Binder design against a scorpion Hdd11-like protein

The site posed a problem of mixed chemistry: lysines and an arginine lay among serine hydroxyls, aromatic rings and a glycine-containing loop, so a binder had to accommodate both charge and shape. The target was the putative defense protein Hdd11-like from Centruroides, possibly a single domain of it. All structures and binding effects here were inferred by computation, not observed.

Target sequence: MKPCLAVLLLATACYAFPNGAPPDSCEDLLPKHAKKGADGKPTKEFFQVQTSVSPYKLEVKALKCDLVELTIIGANFKGFMIRAYDKEGKPIEGHFVEEDGLKTIKCDEDEDTATHTNSKEKDNFTFQWKYPEGCDKEEDTEVIFKGSIMKSYSRFWMVESEPAILKNSD

Starting binder, a 64-residue minibinder: QSPEERRRIERMLERLEDMVDRILEMLARVQASEPSPESEEFRRRLLRMLQATYAMIDILEAMQ

This is the structural model for those sequences.
Amino acid sequence: MKPCLAVLLLATACYAFPNGAPPDSCEDLLPKHAKKGADGKPTKEFFQVQTSVSPYKLEVKALKCDLVELTIIGANFKGFMIRAYDKEGKPIEGHFVEEDGLKTIKCDEDEDTATHTNSKEKDNFTFQWKYPEGCDKEEDTEVIFKGSIMKSYSRFWMVESEPAILKNSD
Amino acid sequence: QSPEERRRIERMLERLEDMVDRILEMLARVQASEPSPESEEFRRRLLRMLQATYAMIDILEAMQ
């Protein structure tokens, strides 16, 4: 990592699977996993998203007017990148909660994107998304979570949750 | 292509992608170890295997 922090731009050469997804992934939600060339250096060719039926599901449950619980299920995995969207498909301002195995990155606002901190094998991973405004809204808030789940450096699938409904009142 | 052929190609791709991941893990371990003539030869061997595995994946993907 330190050579990548020099005066030079640190774009594609410094991306690593164990450290979570990069900000370049904010729009398409896909990891930028470059193939290695014969010289051992990253190429401009990236591994592509899997088009087969996803072995993963992203289950969501609104626990409170300002809190959603998310669970990645279906199979083991090594990484993920998840963002929250409103019913119109726009990013929605909220904060993933950092915990062991999960860090956040900023795509548009602080903590708006969840990703892994290590490439260890994981299963049935549960985490939370906070939306403080949800309790103060005049109407219920509908949130959809989207992203990619990474079985490995080379294999990953898109996932999309059912809508979570954060009720503005009791 | 028939559904059976497609499923067969998918299984072959899965095995090759497993191989890619294993090679990348071994490369990471070699990179973290102290350099030696033996470790550099192993690294070059892994890189050759990786390129061959990529080529096989490209062939199978072109069949889909």

The starting design was the first baseline. On its first helix, Asp18 and Asp21 formed salt bridges with target Arg155, and Asp21 also hydrogen-bonded to target Ser152 and Ser154. On its second helix, Leu47, Gln51 and Tyr54 met the target loop running from Lys35 to Gly40.

Trial 1 introduced E14D, and the predicted verdict for binding was essentially no change. Binder Glu14 had only grazed target Arg155, whereas the shorter aspartate formed a salt bridge with it. That arginine already had two acidic partners, so a third perhaps added little.

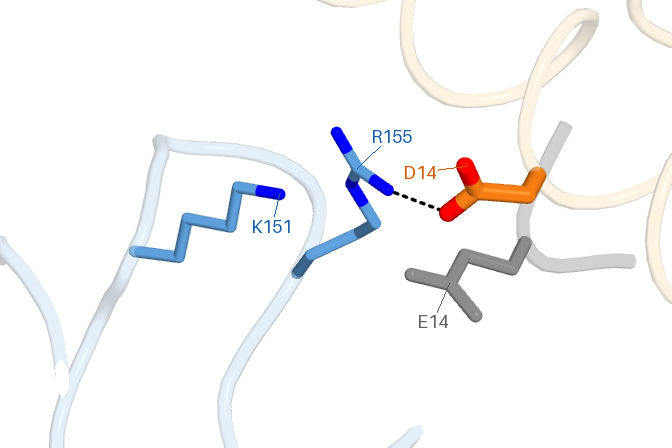
E14D near target Lys151 and Arg155, with the old side chain in gray, the new one in orange and target residues in blue. The close-ups each come from a single predicted structure, whose polar contacts are dashed; the text follows the consensus of the predictions, so the two can differ.

With E14I/E25M/L47M in trial 2, what we saw was far looser predicted binding. No reliable placement emerged. The edits removed two acids, including the Glu25 that paired with target Lys78, and replaced the leucine resting on target Gly40. Their effects could not be separated.

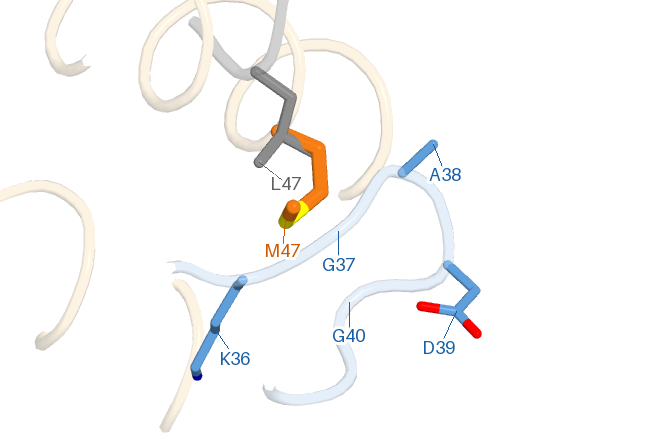
L47M beside the target loop from Lys36 to Gly40.

Trial 3 compared E14Y/D21E/L50F with the baseline, and the computed outcome was strongly negative for binding. The binder's position again became uncertain. Two aromatic rings replaced residues at the margin of the interface, while the acid serving target Ser152, Ser154 and Arg155 grew longer. Any of these could have disturbed the fit.

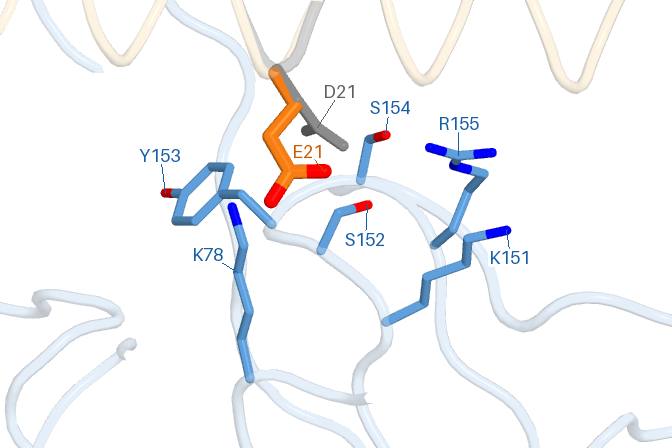
D21E overlaid on the baseline pose, near target Ser152, Ser154 and Arg155.

In trial 4, D21L/L24M/E25K made for a far worse predicted binder, with no dependable pose. Leucine could not reproduce the polar bonds of Asp21, and Lys25 put a positive charge where an acid had paired with target Lys78. Methionine also replaced the leucine lying against target Lys36 and Tyr153. The lost charge complementarity was a plausible cause.

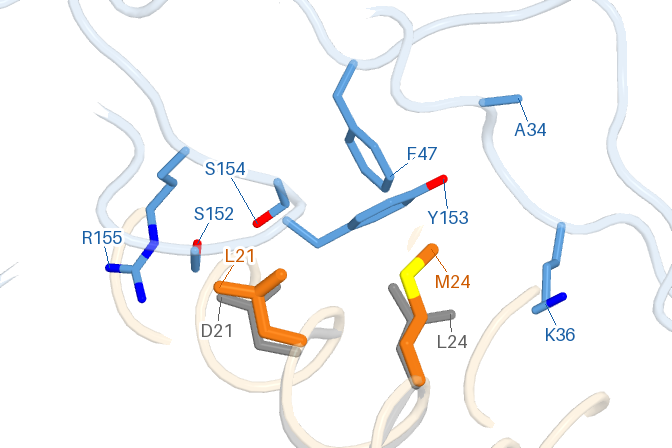
D21L and L24M overlaid on the baseline pose, near target Lys36, Tyr153 and Arg155.

When trial 5 introduced E17D/L24D/Q51N, the modelled verdict was little change, although the binder shifted. Glu17 had merely leaned on target Arg155; Asp17 formed a salt bridge with it and took over the serine hydrogen bonds. Asp24 traded nonpolar contact for a salt bridge to target Lys36. However, the shorter Asn51 lost the hydrogen bond to that lysine's backbone, and binder Val20 left target Phe47. Gains and losses apparently cancelled, and the baseline stayed.

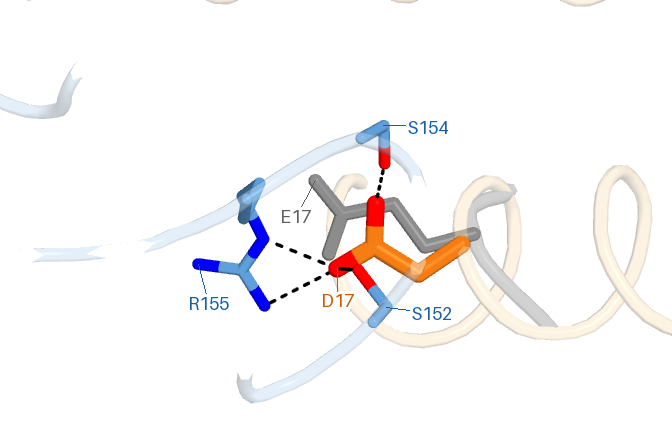
E17D with target Ser152, Ser154 and Arg155, the old binder overlaid on the new pose.

With D21E alone in trial 6, we saw far looser computed binding. The model could not place the binder with confidence. The charge was unchanged, so the extra methylene probably kept the carboxylate from meeting both target serines and Arg155 together. This edit could by itself have accounted for trial 3.

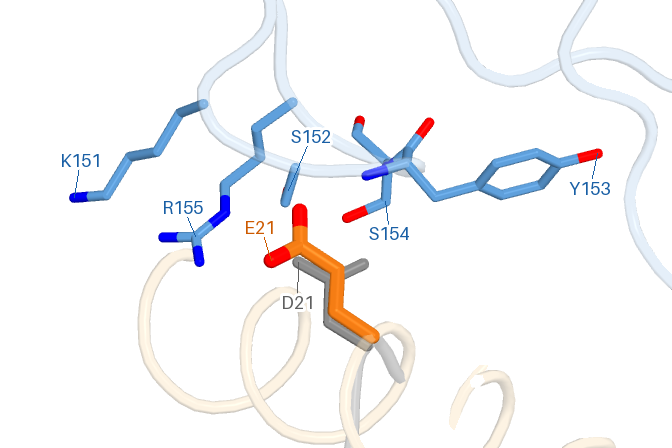
D21E overlaid on the baseline pose, beside the target stretch from Lys151 to Arg155.

Trial 7 set D21H/L27Q/L47S against the baseline, and the predicted outcome was strongly negative for binding. No trustworthy complex formed. Histidine removed the negative charge facing target Arg155, and two leucines near the target loop became polar. Losing Asp21 was a likely contributor, though it was not isolated here.

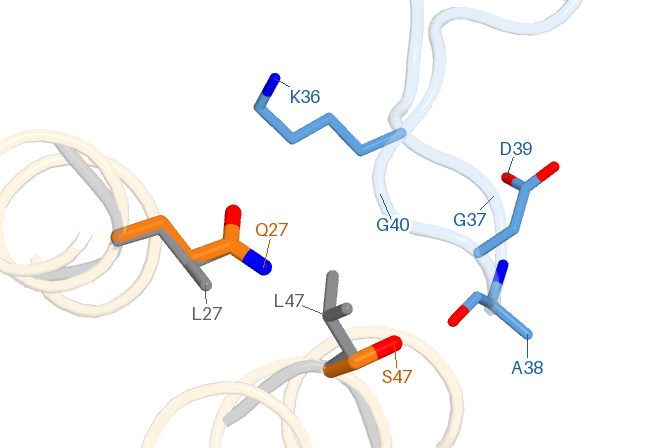
L47S and L27Q overlaid on the baseline pose, beside target Lys36 to Gly40.

In trial 8, L47V made for a much worse modelled binder. Valine still touched target Gly40 and added Ala38, but the pose moved. New salt bridges appeared, while the binder lost the Asp18 pairing with target Arg155, the Asp21 bond to Ser152 and the Val20 contact with Phe47. These exchanges did not readily explain so large a drop.

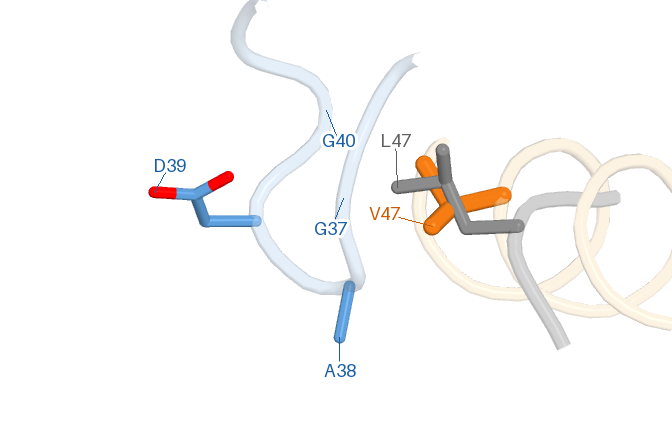
L47V beside target Ala38 and Gly40.

When trial 9 introduced E17D/V20L/L24E, the predicted verdict was improvement. The pose shifted, and Asp17 replaced Asp21 as the partner of target Ser152 and Ser154 while also pairing with Arg155. Leu20 reached both target Phe47 and Tyr153, where valine had met only the former. Glu24 kept contact with target Lys36 and added a salt bridge. Unlike trial 5, this variant retained Gln51 and the aromatic contact, which may have let the new polar bonds pay off. No edit could be credited alone, and all three entered the baseline.

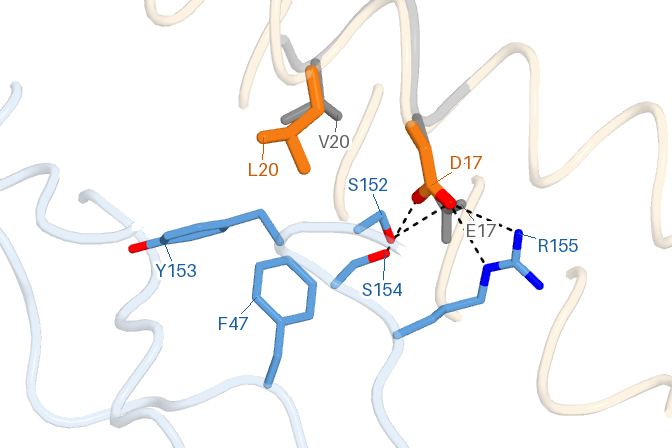
E17D and V20L near target Phe47, Ser152, Tyr153, Ser154 and Arg155, the old binder overlaid on the new pose.

With L47H in trial 10, we saw looser predicted binding. Histidine touched target Ala38 as well as the Gly40 that leucine had covered. The extra contact brought no benefit, suggesting that this small-residue stretch suited the shape of leucine better than a polar ring.

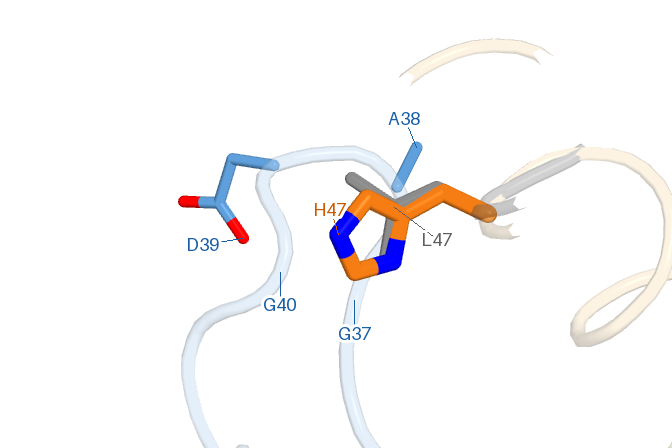
L47H beside target Ala38 and Gly40.

Trial 11 compared Q31L/L47K/E61Q with the baseline, and the computed outcome was sharply negative for binding. Lys47 hydrogen-bonded to the backbone of target Ala38 but left Gly40. Gln61 lost the hydrogen bond that glutamate had made to target Gln50, and Leu31 only brushed the loop. Either loss could have mattered.

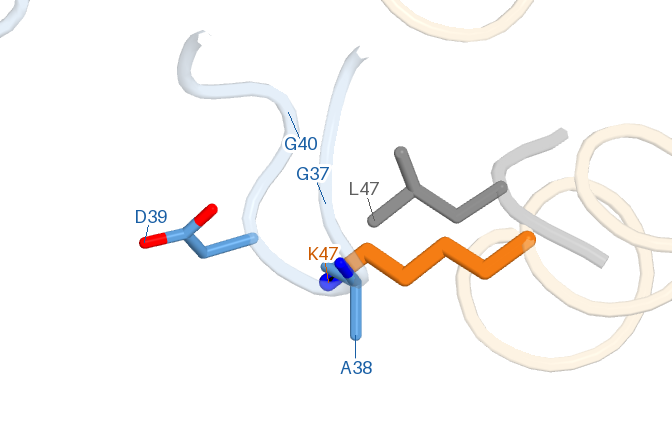
L47K beside the target loop from Gly37 to Gly40.

In trial 12, L20N made for a worse predicted binder. Leucine had nestled against target Phe47 and Tyr153, whereas asparagine only skimmed the tyrosine. Binder contacts with target Tyr15 also vanished. A small polar amide was presumably a poor cover for two aromatic rings.

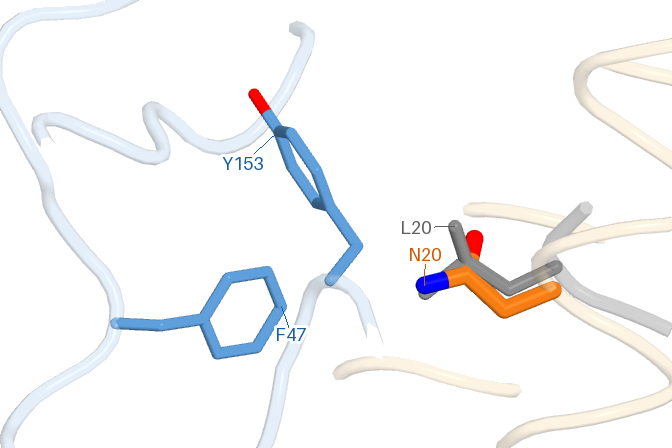
L20N near target Phe47 and Tyr153.

When trial 13 introduced E14D, the modelled verdict was improvement. Glu14 had paired with target Lys151 in the shifted pose; Asp14 paired with Arg155, displacing binder Glu10 from that role. Contacts with target Tyr15 were lost, so the gain was not a simple matter of added contacts. The edit that had been neutral in trial 1 perhaps suited the new geometry around the arginine, and it joined the baseline.

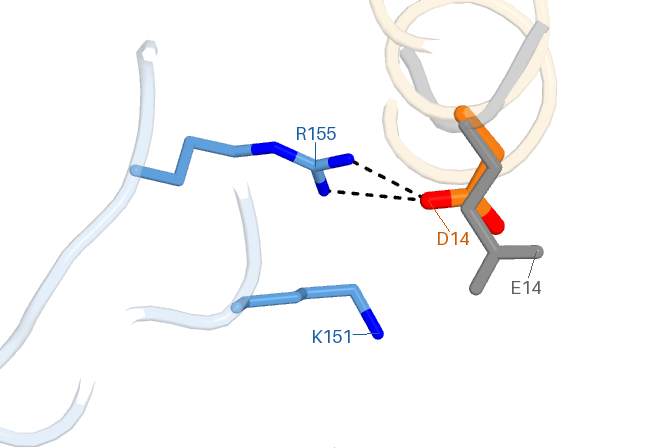
E14D near target Lys151 and Arg155.

With F42R in trial 14, we saw steady predicted binding. Neither side chain at this second-helix position made lasting contact with the target. Binder Asp21 and Glu24 regained target Tyr15 without evident benefit, and the edit was not kept.

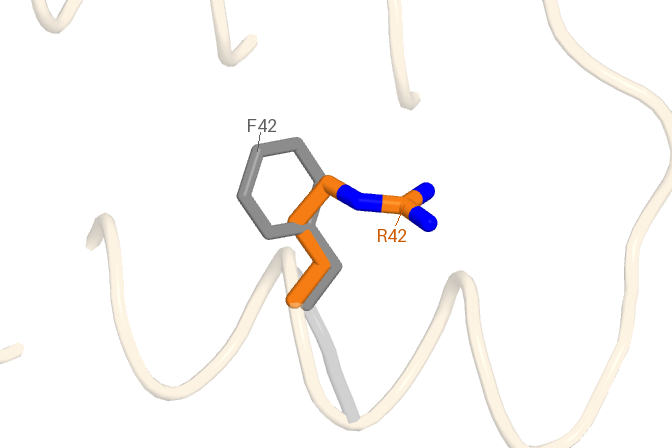
F42R, with no target residue close enough to draw.

Trial 15 set S33G against the baseline, and the computed outcome was flat for binding. This position in the binder's loop stayed clear of the target before and after, which probably explained the tolerance. Serine was retained.

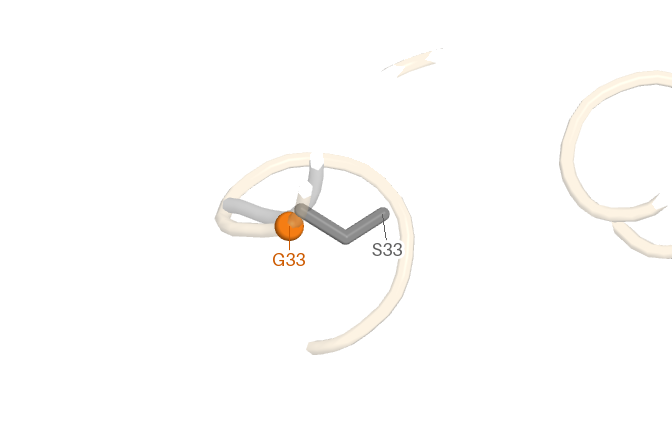
S33G, with no target residue near enough to show.

In trial 16, L20F/L47Y/E61D made for a worse modelled binder. Phe20 kept target Tyr153 but lost Phe47, Tyr47 spread onto target Ala38, and the shorter Asp61 no longer hydrogen-bonded to target Gln50. Binder Arg43 also lost its bond to the backbone of target Asp39. The larger rings may have fitted poorly, but the blame could not be divided.

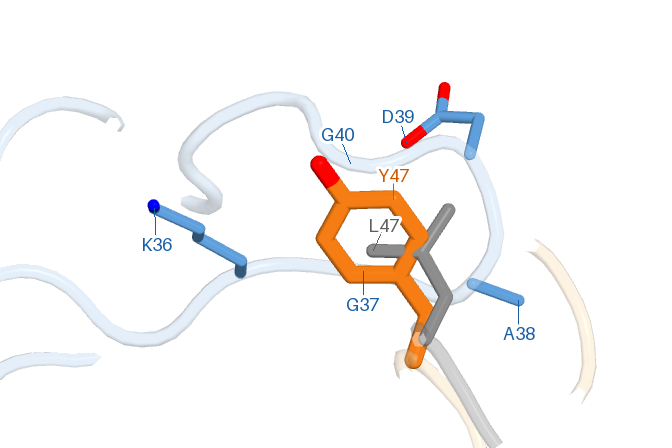
L47Y beside the target loop from Lys36 to Gly40.

When trial 17 introduced R7A/F42R/R48A, the predicted verdict was no appreciable change. None of these positions engaged the target consistently, and a new salt bridge from binder Asp18 to target Lys78 brought no clear gain. The baseline stood.

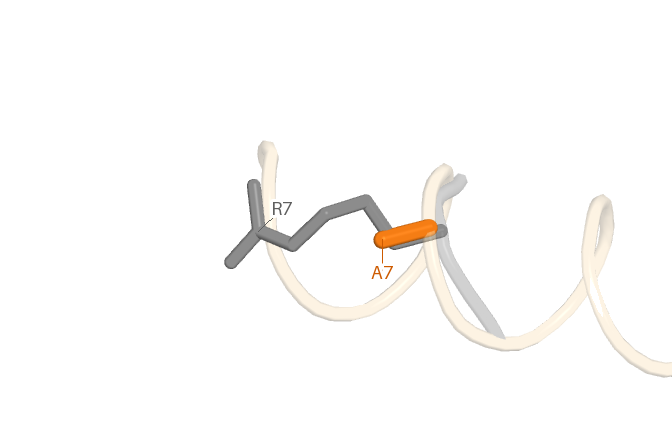
R7A, with no target residue within drawing range.

The best design was that of trial 13, carrying E14D/E17D/V20L/L24E. It was predicted to bind far better than the start, with a confidently modelled interface.

Final sequence: QSPEERRRIERMLDRLDDMLDRIEEMLARVQASEPSPESEEFRRRLLRMLQATYAMIDILEAMQ

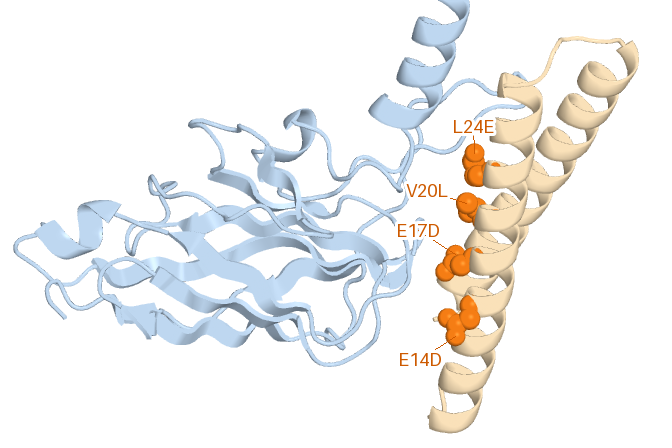
The final complex, with the target in pale blue, the binder in pale orange and the changed side chains as orange spheres.

The predictions favored a row of acids on the binder's first helix: Asp14 and Asp17 at target Arg155, Asp21 at Lys78 and Glu24 at Lys36. Both poses placed an aspartate against target Ser152, Ser154 and Arg155 together, and lengthening it was very costly in the starting pose. Binder position 20 did best with leucine spanning target Phe47 and Tyr153.

On the second helix, the favored design kept Leu47 against target Gly40, with Arg43, Gln51 and Tyr54 bonding to the loop backbone. Binder Asp58 paired with target Lys35, despite lying near the like-charged Glu45, and Glu61 bonded to target Gln50. The predictions argued against stripping acids from the interface, making position 20 polar or replacing Leu47, since every variant that did so fared worse. Edits away from the contact surface offered no predicted gain.